# An antibody interface with a DUF4160 domain-containing protein

The target was a DUF4160 domain-containing protein from Rhodobacterales.

Target sequence: MPVLVRLQYCVIAMYSNDHNPPHFHILGFDGREAEMRLANLEVAKGNVDRRAIKEAVAWAEPRLDKLKETWNDLQS

Starting antibody Fv, numbered sequentially along each chain: VH: EVQLVESGGGLVQPGGSLRLSCAASGFTDDEHAIHWVRQAPGKGLEWVAYIIEFIDRKSYADSVKGRFTISADTSKNTAYLQMNSLRAEDTAVYYCARRGDGDSFAFAYWGQGTLVTVSS VL: DIQMTQSPSSLSASVGDRVTITCRASQSISNELAWYQQKPGKAPKLLIYSATSLQSGVPSRFSGSRSGTDFTLTISSLQPEDFATYYCQQDYNLPWTFGQGTKVEIK

In silico complex, binder last:
């Protein structure tokens, strides 16, 4: 499982051969999960604690170009 | 039932300012993006801006960057579009819109629109 | 920016006709395409989302399909209330962009 980072409220993961459009997964420590689109960092599917969402956005925003590259690499 | 109601449109001279409001009812979460989409008379649809309030994420179309500012007040369930340095080409009906409750980002909910006319 | 090229710009049809409208994306957008109907003086109404999925409350005579970057809206048997302008829209990436519209008129 390609974990990108472990944060205070969640784990961020991105998988090979995943469905479009480009996204990563927010894995809450309470077992809930969400998918966040890379296009605008909006949750598309699922539900997690709001603190996990804020933390994931804060972590992802400065890394967004690299995350898009990682997505492309994982789907090739 | 989800409803969106725009207000604040009117006649304004070039270089002027106007603030539009999008009042929402039938939902209370600030996690969904609220979008502004405009339509010039007799023309097609153009996306303008969005906001996701609880994370303060916003983005603007290039045609309005630096002139328009989007904001929201969750306590009033209202999004705002502050339009400054208005130009004739900003004349349009302004709609607010929101995605549906599923996974798609397609706009399932639209307000009735408010007309902005920028003319000397 | 992703350009959405819609065709035709307008068409004339009779009640009961099969109508097809096409939309081409300038790059791959997966299934992230919506179709809207708009009548004069009204807001757009969502018909189809995710290229092929029918929005709740929309009649089954409306359908969507995809072949690569080409998308089609079909009205299987045109009704009087279907005379309107139709728009496609991609929701794959910012900025969200719309096709130019197709006006469906009474023959």
């Amino acid at each position: 499982m390609p974990v990108l980072v472990r944060l205070q409220y969640c784990v961020i993961a991105m998988y090979s051969n995943d469905h479009n459009p480009p996204h990563f997964h927010i894995l809450g420590f309470d077992g809930r999960e969400a998918e966040m689109r890379l296009a605008n960092l909006e949750v598309a599917k699922g539900n997690v604690d709001r603190r996990a969402i804020k933390e994931a956005v804060a972590w992802a925003e400065p890394r967004l170009d690299k995350l898009k590259e990682t997505w492309n690499d994982l789907q090739s | 039932e989800v409803q969106l109601v725009e207000s604040g449109g009117g006649l304004v001279q070039p270089g002027g300012s106007l603030r539009l409001s999008c009042a929402a009812s039938g939902f209370t979460d600030d996690e969904h993006a609220i979008h502004w989409v405009r339509q010039a008379p007799g023309k097609g649809l153009e996306w303008v801006a969005y906001i996701i309030e609880f994370i303060d994420r916003k983005s603007y179309a290039d045609s309005v960057k630096g002139r328009f500012t989007i904001s929201a007040d969750t306590s009033k369930n209202t999004a705002y579009l502050q339009m400054n340095s208005l130009r004739a080409e900003d004349t349009a009906v302004y709609y607010c819109a929101r995605r549906g409750d599923g996974d798609s980002f397609a706009f399932a909910y639209w307000g009735q629109g408010t007309l902005v006319t920028v003319s000397s | 920016d992703i350009q959405m090229t819609q065709s035709p710009s307008s068409l004339s049809a009779s009640v009961g006709d099969r109508v097809t409208i096409t939309c081409r994306a300038s790059q791959s957008i997966s299934n992230e395409l919506a179709w809207y109907q708009q009548k004069p003086g009204k807001a757009p109404k969502l018909l189809i989302y995710s290229a092929t999925s029918l929005q709740s409350g929309v009649p089954s005579r409306f359908s969507g399909s995809r072949s690569g970057t080409d998308f089609t809206l079909t009205i299987s048997s045109l009704q009087p209330e279907d005379f309107a302008t139709y728009y496609c829209q991609q929701d794959y990436n910012l900025p969200w962009t719309f096709g130019q519209g197709t006006k469906v008129e009474i023959k």

All structures and binding outcomes described here were computed, not measured.

## The heavy-chain loops and target Glu42 and Arg50

Carrying heavy-chain p.Phe105Tyr in CDR-H3, the binder was predicted to bind less well than the starting design, which remained the current lead. Tyrosine kept the phenylalanine's contacts with target Arg37, Glu42 and Ala44 and also reached Pro21. However, heavy-chain Arg99 lost its salt bridge to target Glu42 and its hydrogen bond to the Val43 backbone, suggesting that the added hydroxyl disturbed the neighbouring polar network.

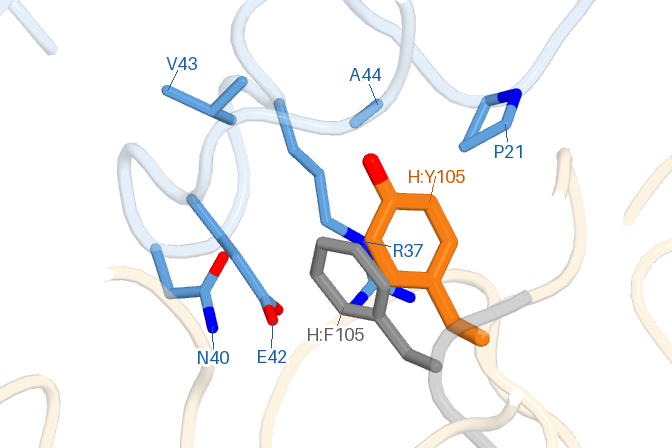
Heavy-chain p.Phe105Tyr, with the old side chain in gray, the new one in orange and target residues, including Pro21, Arg37, Glu42 and Ala44, in blue. Each close-up shows one of several predicted models, with close polar atoms joined by dashes; some don't hold up in repeat predictions, and the text doesn't count them.

Predicted affinity following heavy-chain p.Phe54Asp in CDR-H2 turned out lower. Phenylalanine had rested against target Arg50, Ile53 and Lys54, whereas aspartate reached only Arg50, forming a salt bridge. Among other shifts, heavy-chain Glu31 and Arg99 lost their own salt bridges. The new charge pair apparently could not replace the nonpolar packing.

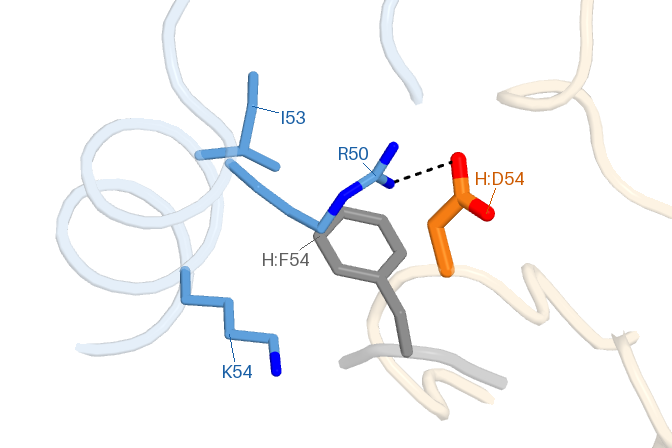
Heavy-chain p.Phe54Asp beside target Arg50, Ile53 and Lys54.

In terms of modelled binding, heavy-chain p.Arg99Gly in CDR-H3 was a step backward from the current lead. Arginine had paired with target Glu42 and hydrogen-bonded to the backbone of Val43 and Ala44. Glycine, lacking a side chain, made no lasting contact, which probably accounted for the decline.

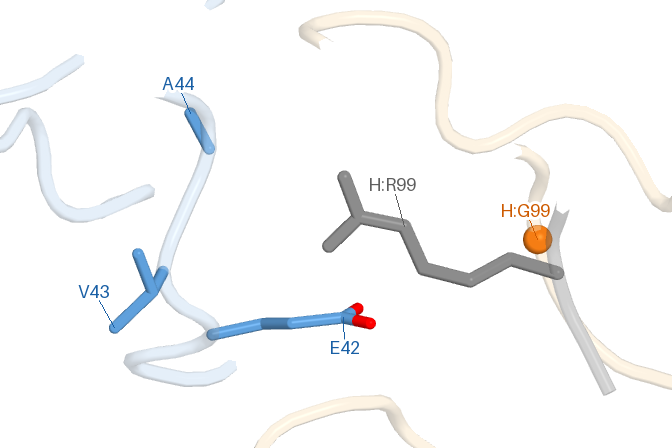
Heavy-chain p.Arg99Gly with target Glu42, Val43 and Ala44.

With heavy-chain p.Glu31Ser in CDR-H1, the binder was essentially unchanged in predicted binding, and the swap was not kept. Glutamate's packing and salt bridge with target Arg50 gave way to glancing contacts with Glu42 and Val43, and heavy-chain Arg99 lost its bridge to target Glu42. Neither salt bridge therefore seemed indispensable.

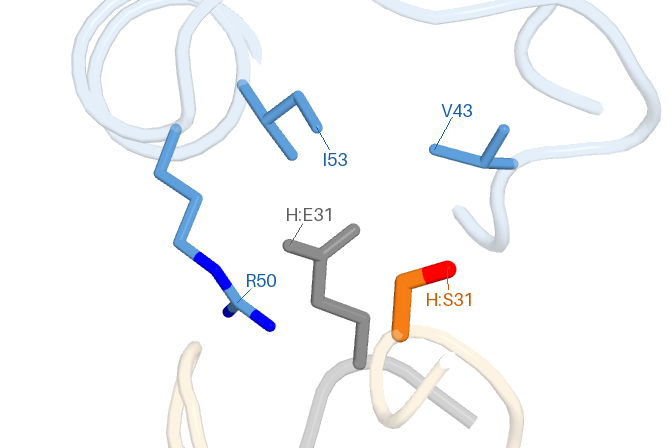
Heavy-chain p.Glu31Ser near target Val43, Arg50 and Ile53.

Computed affinity following heavy-chain p.Phe105Thr was far lower. The short, branched threonine met only target Pro21, giving up the ring's contacts with Arg37, Glu42 and Ala44. Heavy-chain Arg99 lost its backbone hydrogen bonds and lay against the like-charged target Arg37, while heavy-chain Glu31 lost its salt bridge. The ring may thus have organized its surroundings as well as filling space.

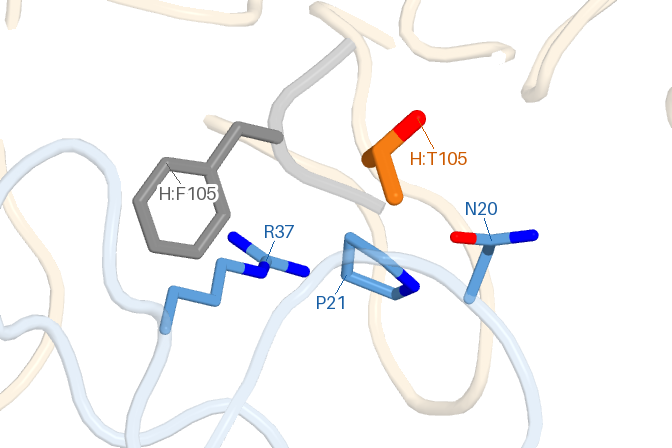
Heavy-chain p.Phe105Thr, with the old binder laid onto the new pose, near target Asn20, Pro21 and Arg37.

## CDR-L3 and the heavy-chain packing positions

For predicted binding, light-chain p.Asp91His in CDR-L3 was an improvement, and this design became the current lead. Aspartate had made a backbone hydrogen bond to target Arg37, which histidine merely grazed. Heavy-chain Phe105 gained contact with target Val43, while heavy-chain Tyr50 and Phe54 lost contact with target Asn40 and Lys54, respectively. These changes did not readily explain the gain.

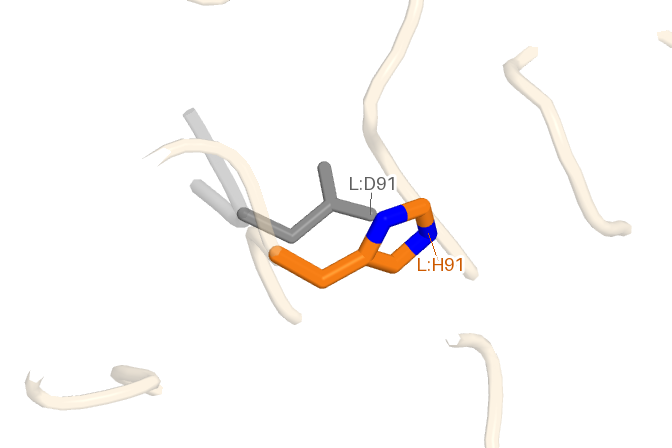
Light-chain p.Asp91His, with no target residue close enough to be drawn.

Carrying heavy-chain p.Phe54Leu, the binder was expected to bind about as well as the current lead, so phenylalanine stayed. Leucine preserved the packing against target Arg50 and Ile53 and added Lys54, suggesting that this helical surface did not require an aromatic ring.

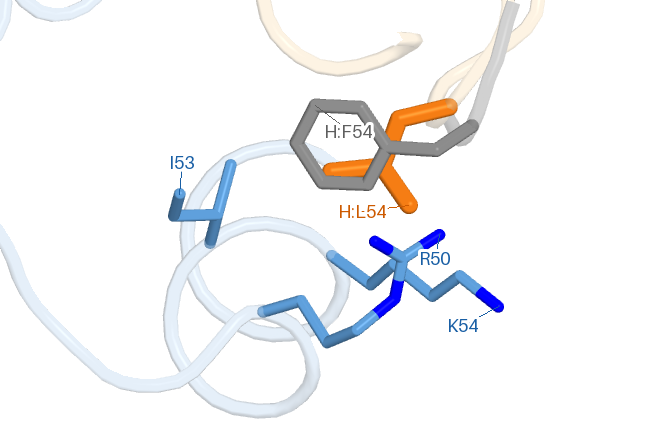
Heavy-chain p.Phe54Leu against target Arg50, Ile53 and Lys54.

Modelled affinity after heavy-chain p.Phe105Met came out lower. Methionine still touched target Arg37, Glu42 and Ala44 but not Val43, and the contacts lost on introducing light-chain His91 returned. The contacts alone gave little explanation, although a flexible chain may have fitted this site less well than a rigid, flat ring.

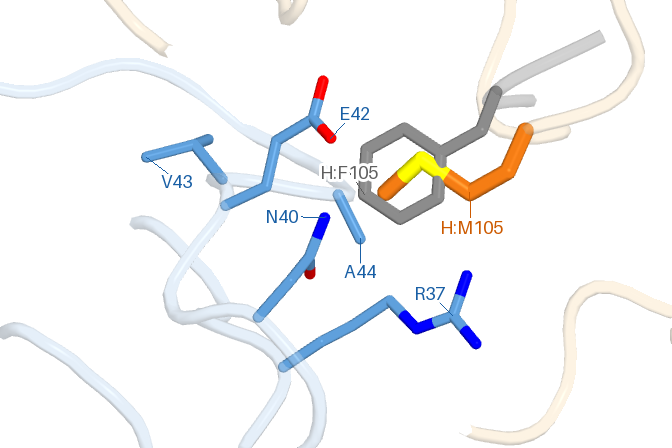
Heavy-chain p.Phe105Met among target Arg37, Asn40, Glu42, Val43 and Ala44.

In terms of computed binding, light-chain p.Tyr92Ile in CDR-L3 was a setback. Tyrosine had covered target Pro21 and Pro22, but isoleucine reached only Pro21. Aromatic rings stack favorably on prolines, so the smaller aliphatic group was probably a poorer match for this loop.

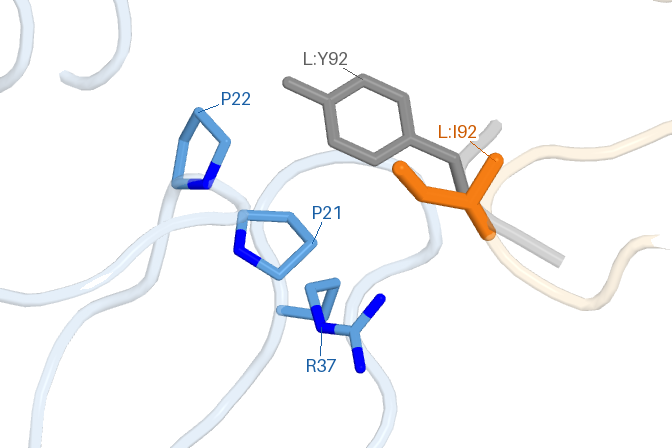
Light-chain p.Tyr92Ile beside target Pro21, Pro22 and Arg37.

## CDR-H2 and the target helix

With heavy-chain p.Phe54Met, the binder was about level with the current lead in predicted binding, and the swap was set aside. Like leucine, methionine retained target Arg50 and Ile53 and picked up Lys54, consistent with a surface that accepted various large nonpolar groups.

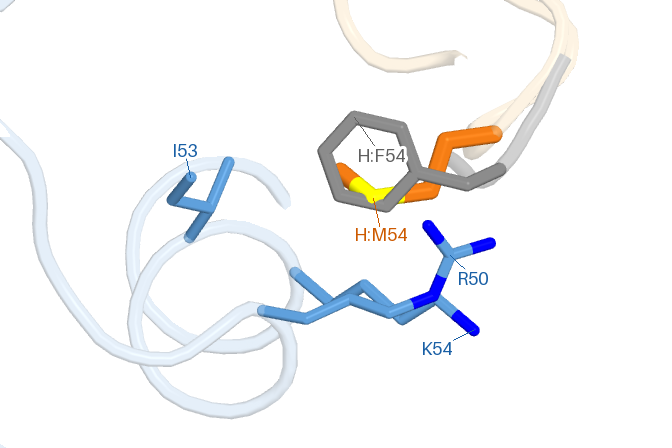
Heavy-chain p.Phe54Met against target Arg50, Ile53 and Lys54.

Expected affinity following heavy-chain p.Phe54Ala turned out far lower. Alanine kept contact with target Arg50 but fell short of Ile53, as aspartate had. Enough nonpolar bulk to reach that isoleucine appeared to distinguish the tolerated side chains.

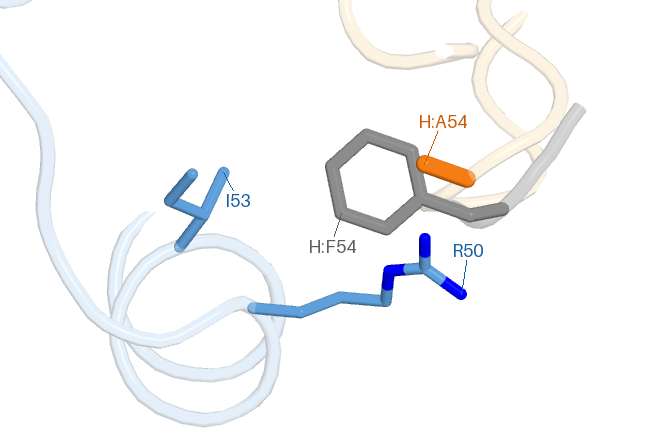
Heavy-chain p.Phe54Ala with target Arg50 and Ile53.

In modelled binding, heavy-chain p.Ile55Thr was an advance on the current lead and was carried forward alongside light-chain His91. Threonine lay against target Lys54 and Val57 just as isoleucine had. Heavy-chain Tyr50 regained contact with target Asn40, while heavy-chain Arg57 lost its hydrogen bond to that residue's backbone. A smaller, more polar side chain may have settled more easily beside the helix, but the contacts did not establish a cause.

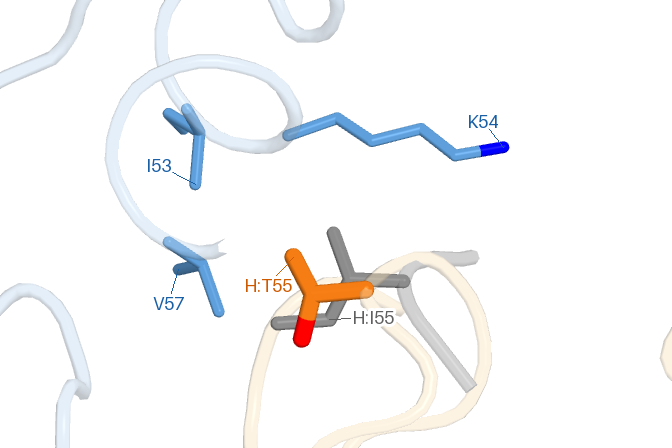
Heavy-chain p.Ile55Thr beside target Ile53, Lys54 and Val57.

## Around the target's central loop and helix

Carrying heavy-chain p.His32Tyr in CDR-H1, the binder showed little change in computed binding, and histidine was retained. Both rings only brushed target Glu42, which may explain the tolerance, although heavy-chain Phe54 also lost its packing against target Ile53 without evident cost.

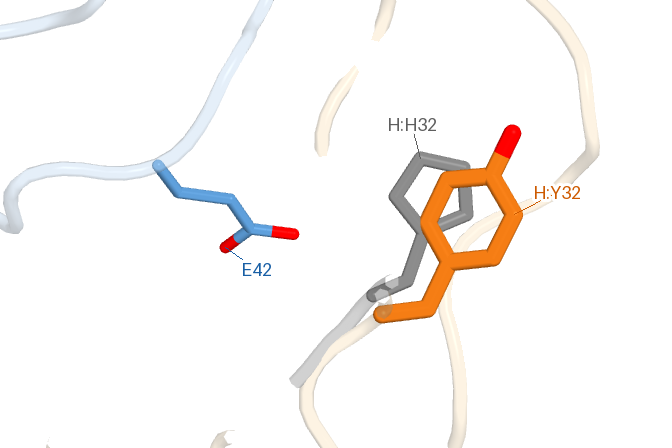
Heavy-chain p.His32Tyr near target Glu42.

Predicted affinity following heavy-chain p.Phe54Leu, now tried next to Thr55, turned out higher, and this design became the current lead. Leucine again added target Lys54 to Arg50 and Ile53. This time heavy-chain Glu31 exchanged its salt bridge with target Arg50 for packing against Ile53, and heavy-chain His32 met target Val43. Since the same swap had been neutral beside heavy-chain Ile55, its benefit appeared to depend on the threonine, perhaps because the pair let CDR-H1 sit closer.

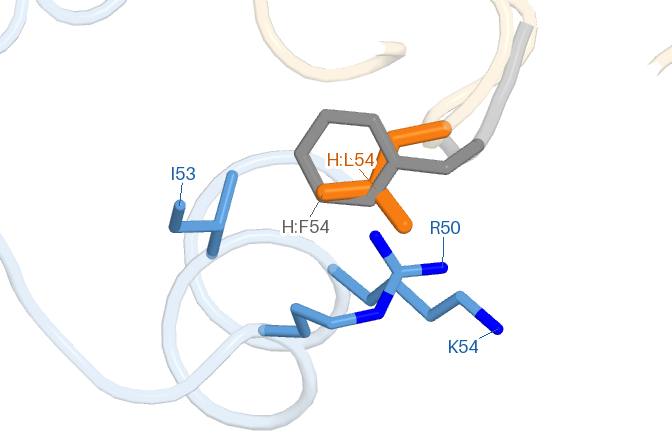
Heavy-chain p.Phe54Leu with target Arg50, Ile53 and Lys54.

For expected binding, light-chain p.Asn93Asp in CDR-L3 was neither a clear gain nor a clear loss, and it was not adopted. Either residue made only marginal contact with target Ala39, so the added charge presumably had little to act on.

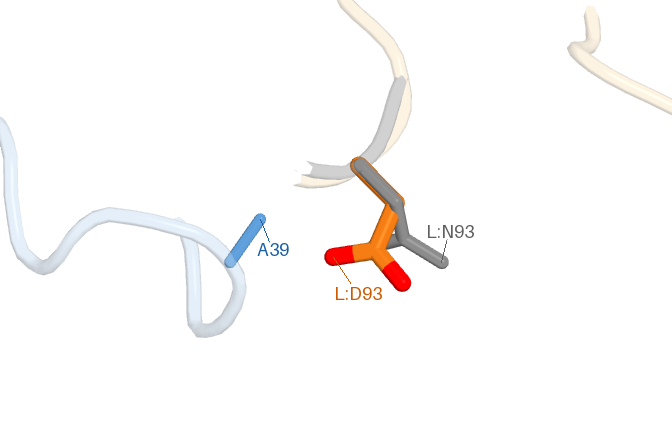
Light-chain p.Asn93Asp near target Ala39.

With heavy-chain p.Thr55Leu, the binder was impaired in predicted binding relative to the current lead. Leucine touched target Ile53, Lys54 and Val57, as threonine by now did. However, heavy-chain His32 lost a hydrogen bond to target Glu42 and its contact with Val43, and heavy-chain Glu31 returned from target Ile53 to Arg50. Despite contacts regained by heavy-chain Arg57 and Phe105, the larger residue seemed to undo a favorable CDR-H1 arrangement.

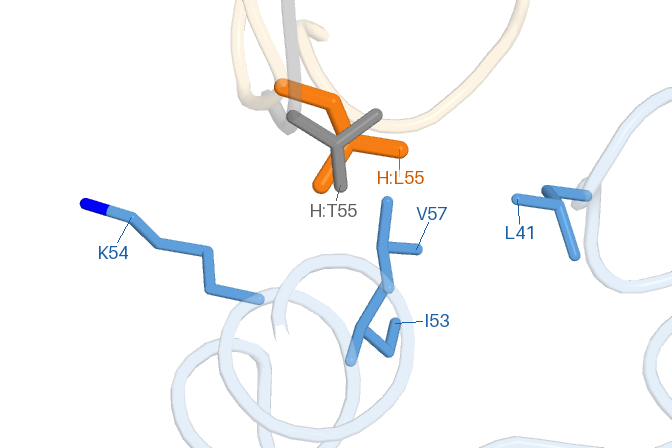
Heavy-chain p.Thr55Leu among target Leu41, Ile53, Lys54 and Val57.

## The interface as a whole

The best design combined light-chain p.Asp91His with heavy-chain p.Ile55Thr and p.Phe54Leu. It was predicted to bind far better than the starting design, and its interface was modelled with confidence.

Final sequence: VH: EVQLVESGGGLVQPGGSLRLSCAASGFTDDEHAIHWVRQAPGKGLEWVAYIIELTDRKSYADSVKGRFTISADTSKNTAYLQMNSLRAEDTAVYYCARRGDGDSFAFAYWGQGTLVTVSS VL: DIQMTQSPSSLSASVGDRVTITCRASQSISNELAWYQQKPGKAPKLLIYSATSLQSGVPSRFSGSRSGTDFTLTISSLQPEDFATYYCQQHYNLPWTFGQGTKVEIK

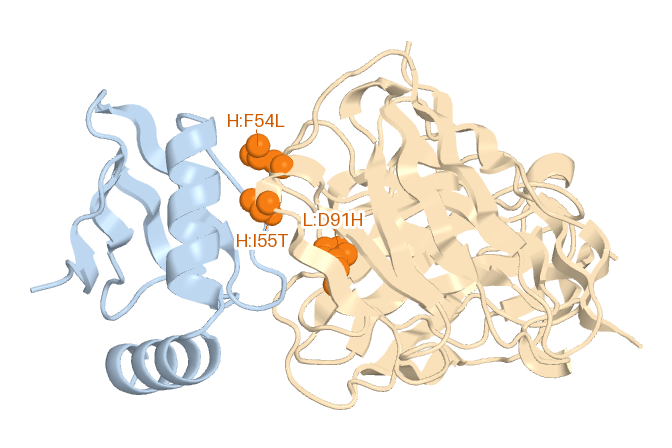
The whole final complex, with the target in pale blue, the binder in pale orange and side chains that differ from the start as orange spheres.

Around target Arg37 and the Glu42 to Ala44 loop, the predictions favored phenylalanine at heavy-chain position 105 and an arginine able to bond to the target backbone at heavy-chain position 99. In the light chain, they favored an aromatic residue at position 92, over the target's prolines, and histidine over aspartate at 91, for unclear reasons. Against the target helix, they favored a sizeable nonpolar side chain at heavy-chain position 54, best realized as leucine beside the small, polar Thr55. Salt bridges from heavy-chain Asp30 and Arg57 and light-chain Glu32 to target Arg50, Glu61 and Arg37, respectively, also featured in the final model, although no trial swapped those residues.

The predictions argued against alanine or aspartate at heavy-chain position 54, bulkier aliphatic residues at 55, glycine at 99, and tyrosine, methionine or especially threonine at 105, as well as against trading the ring of light-chain Tyr92 for isoleucine.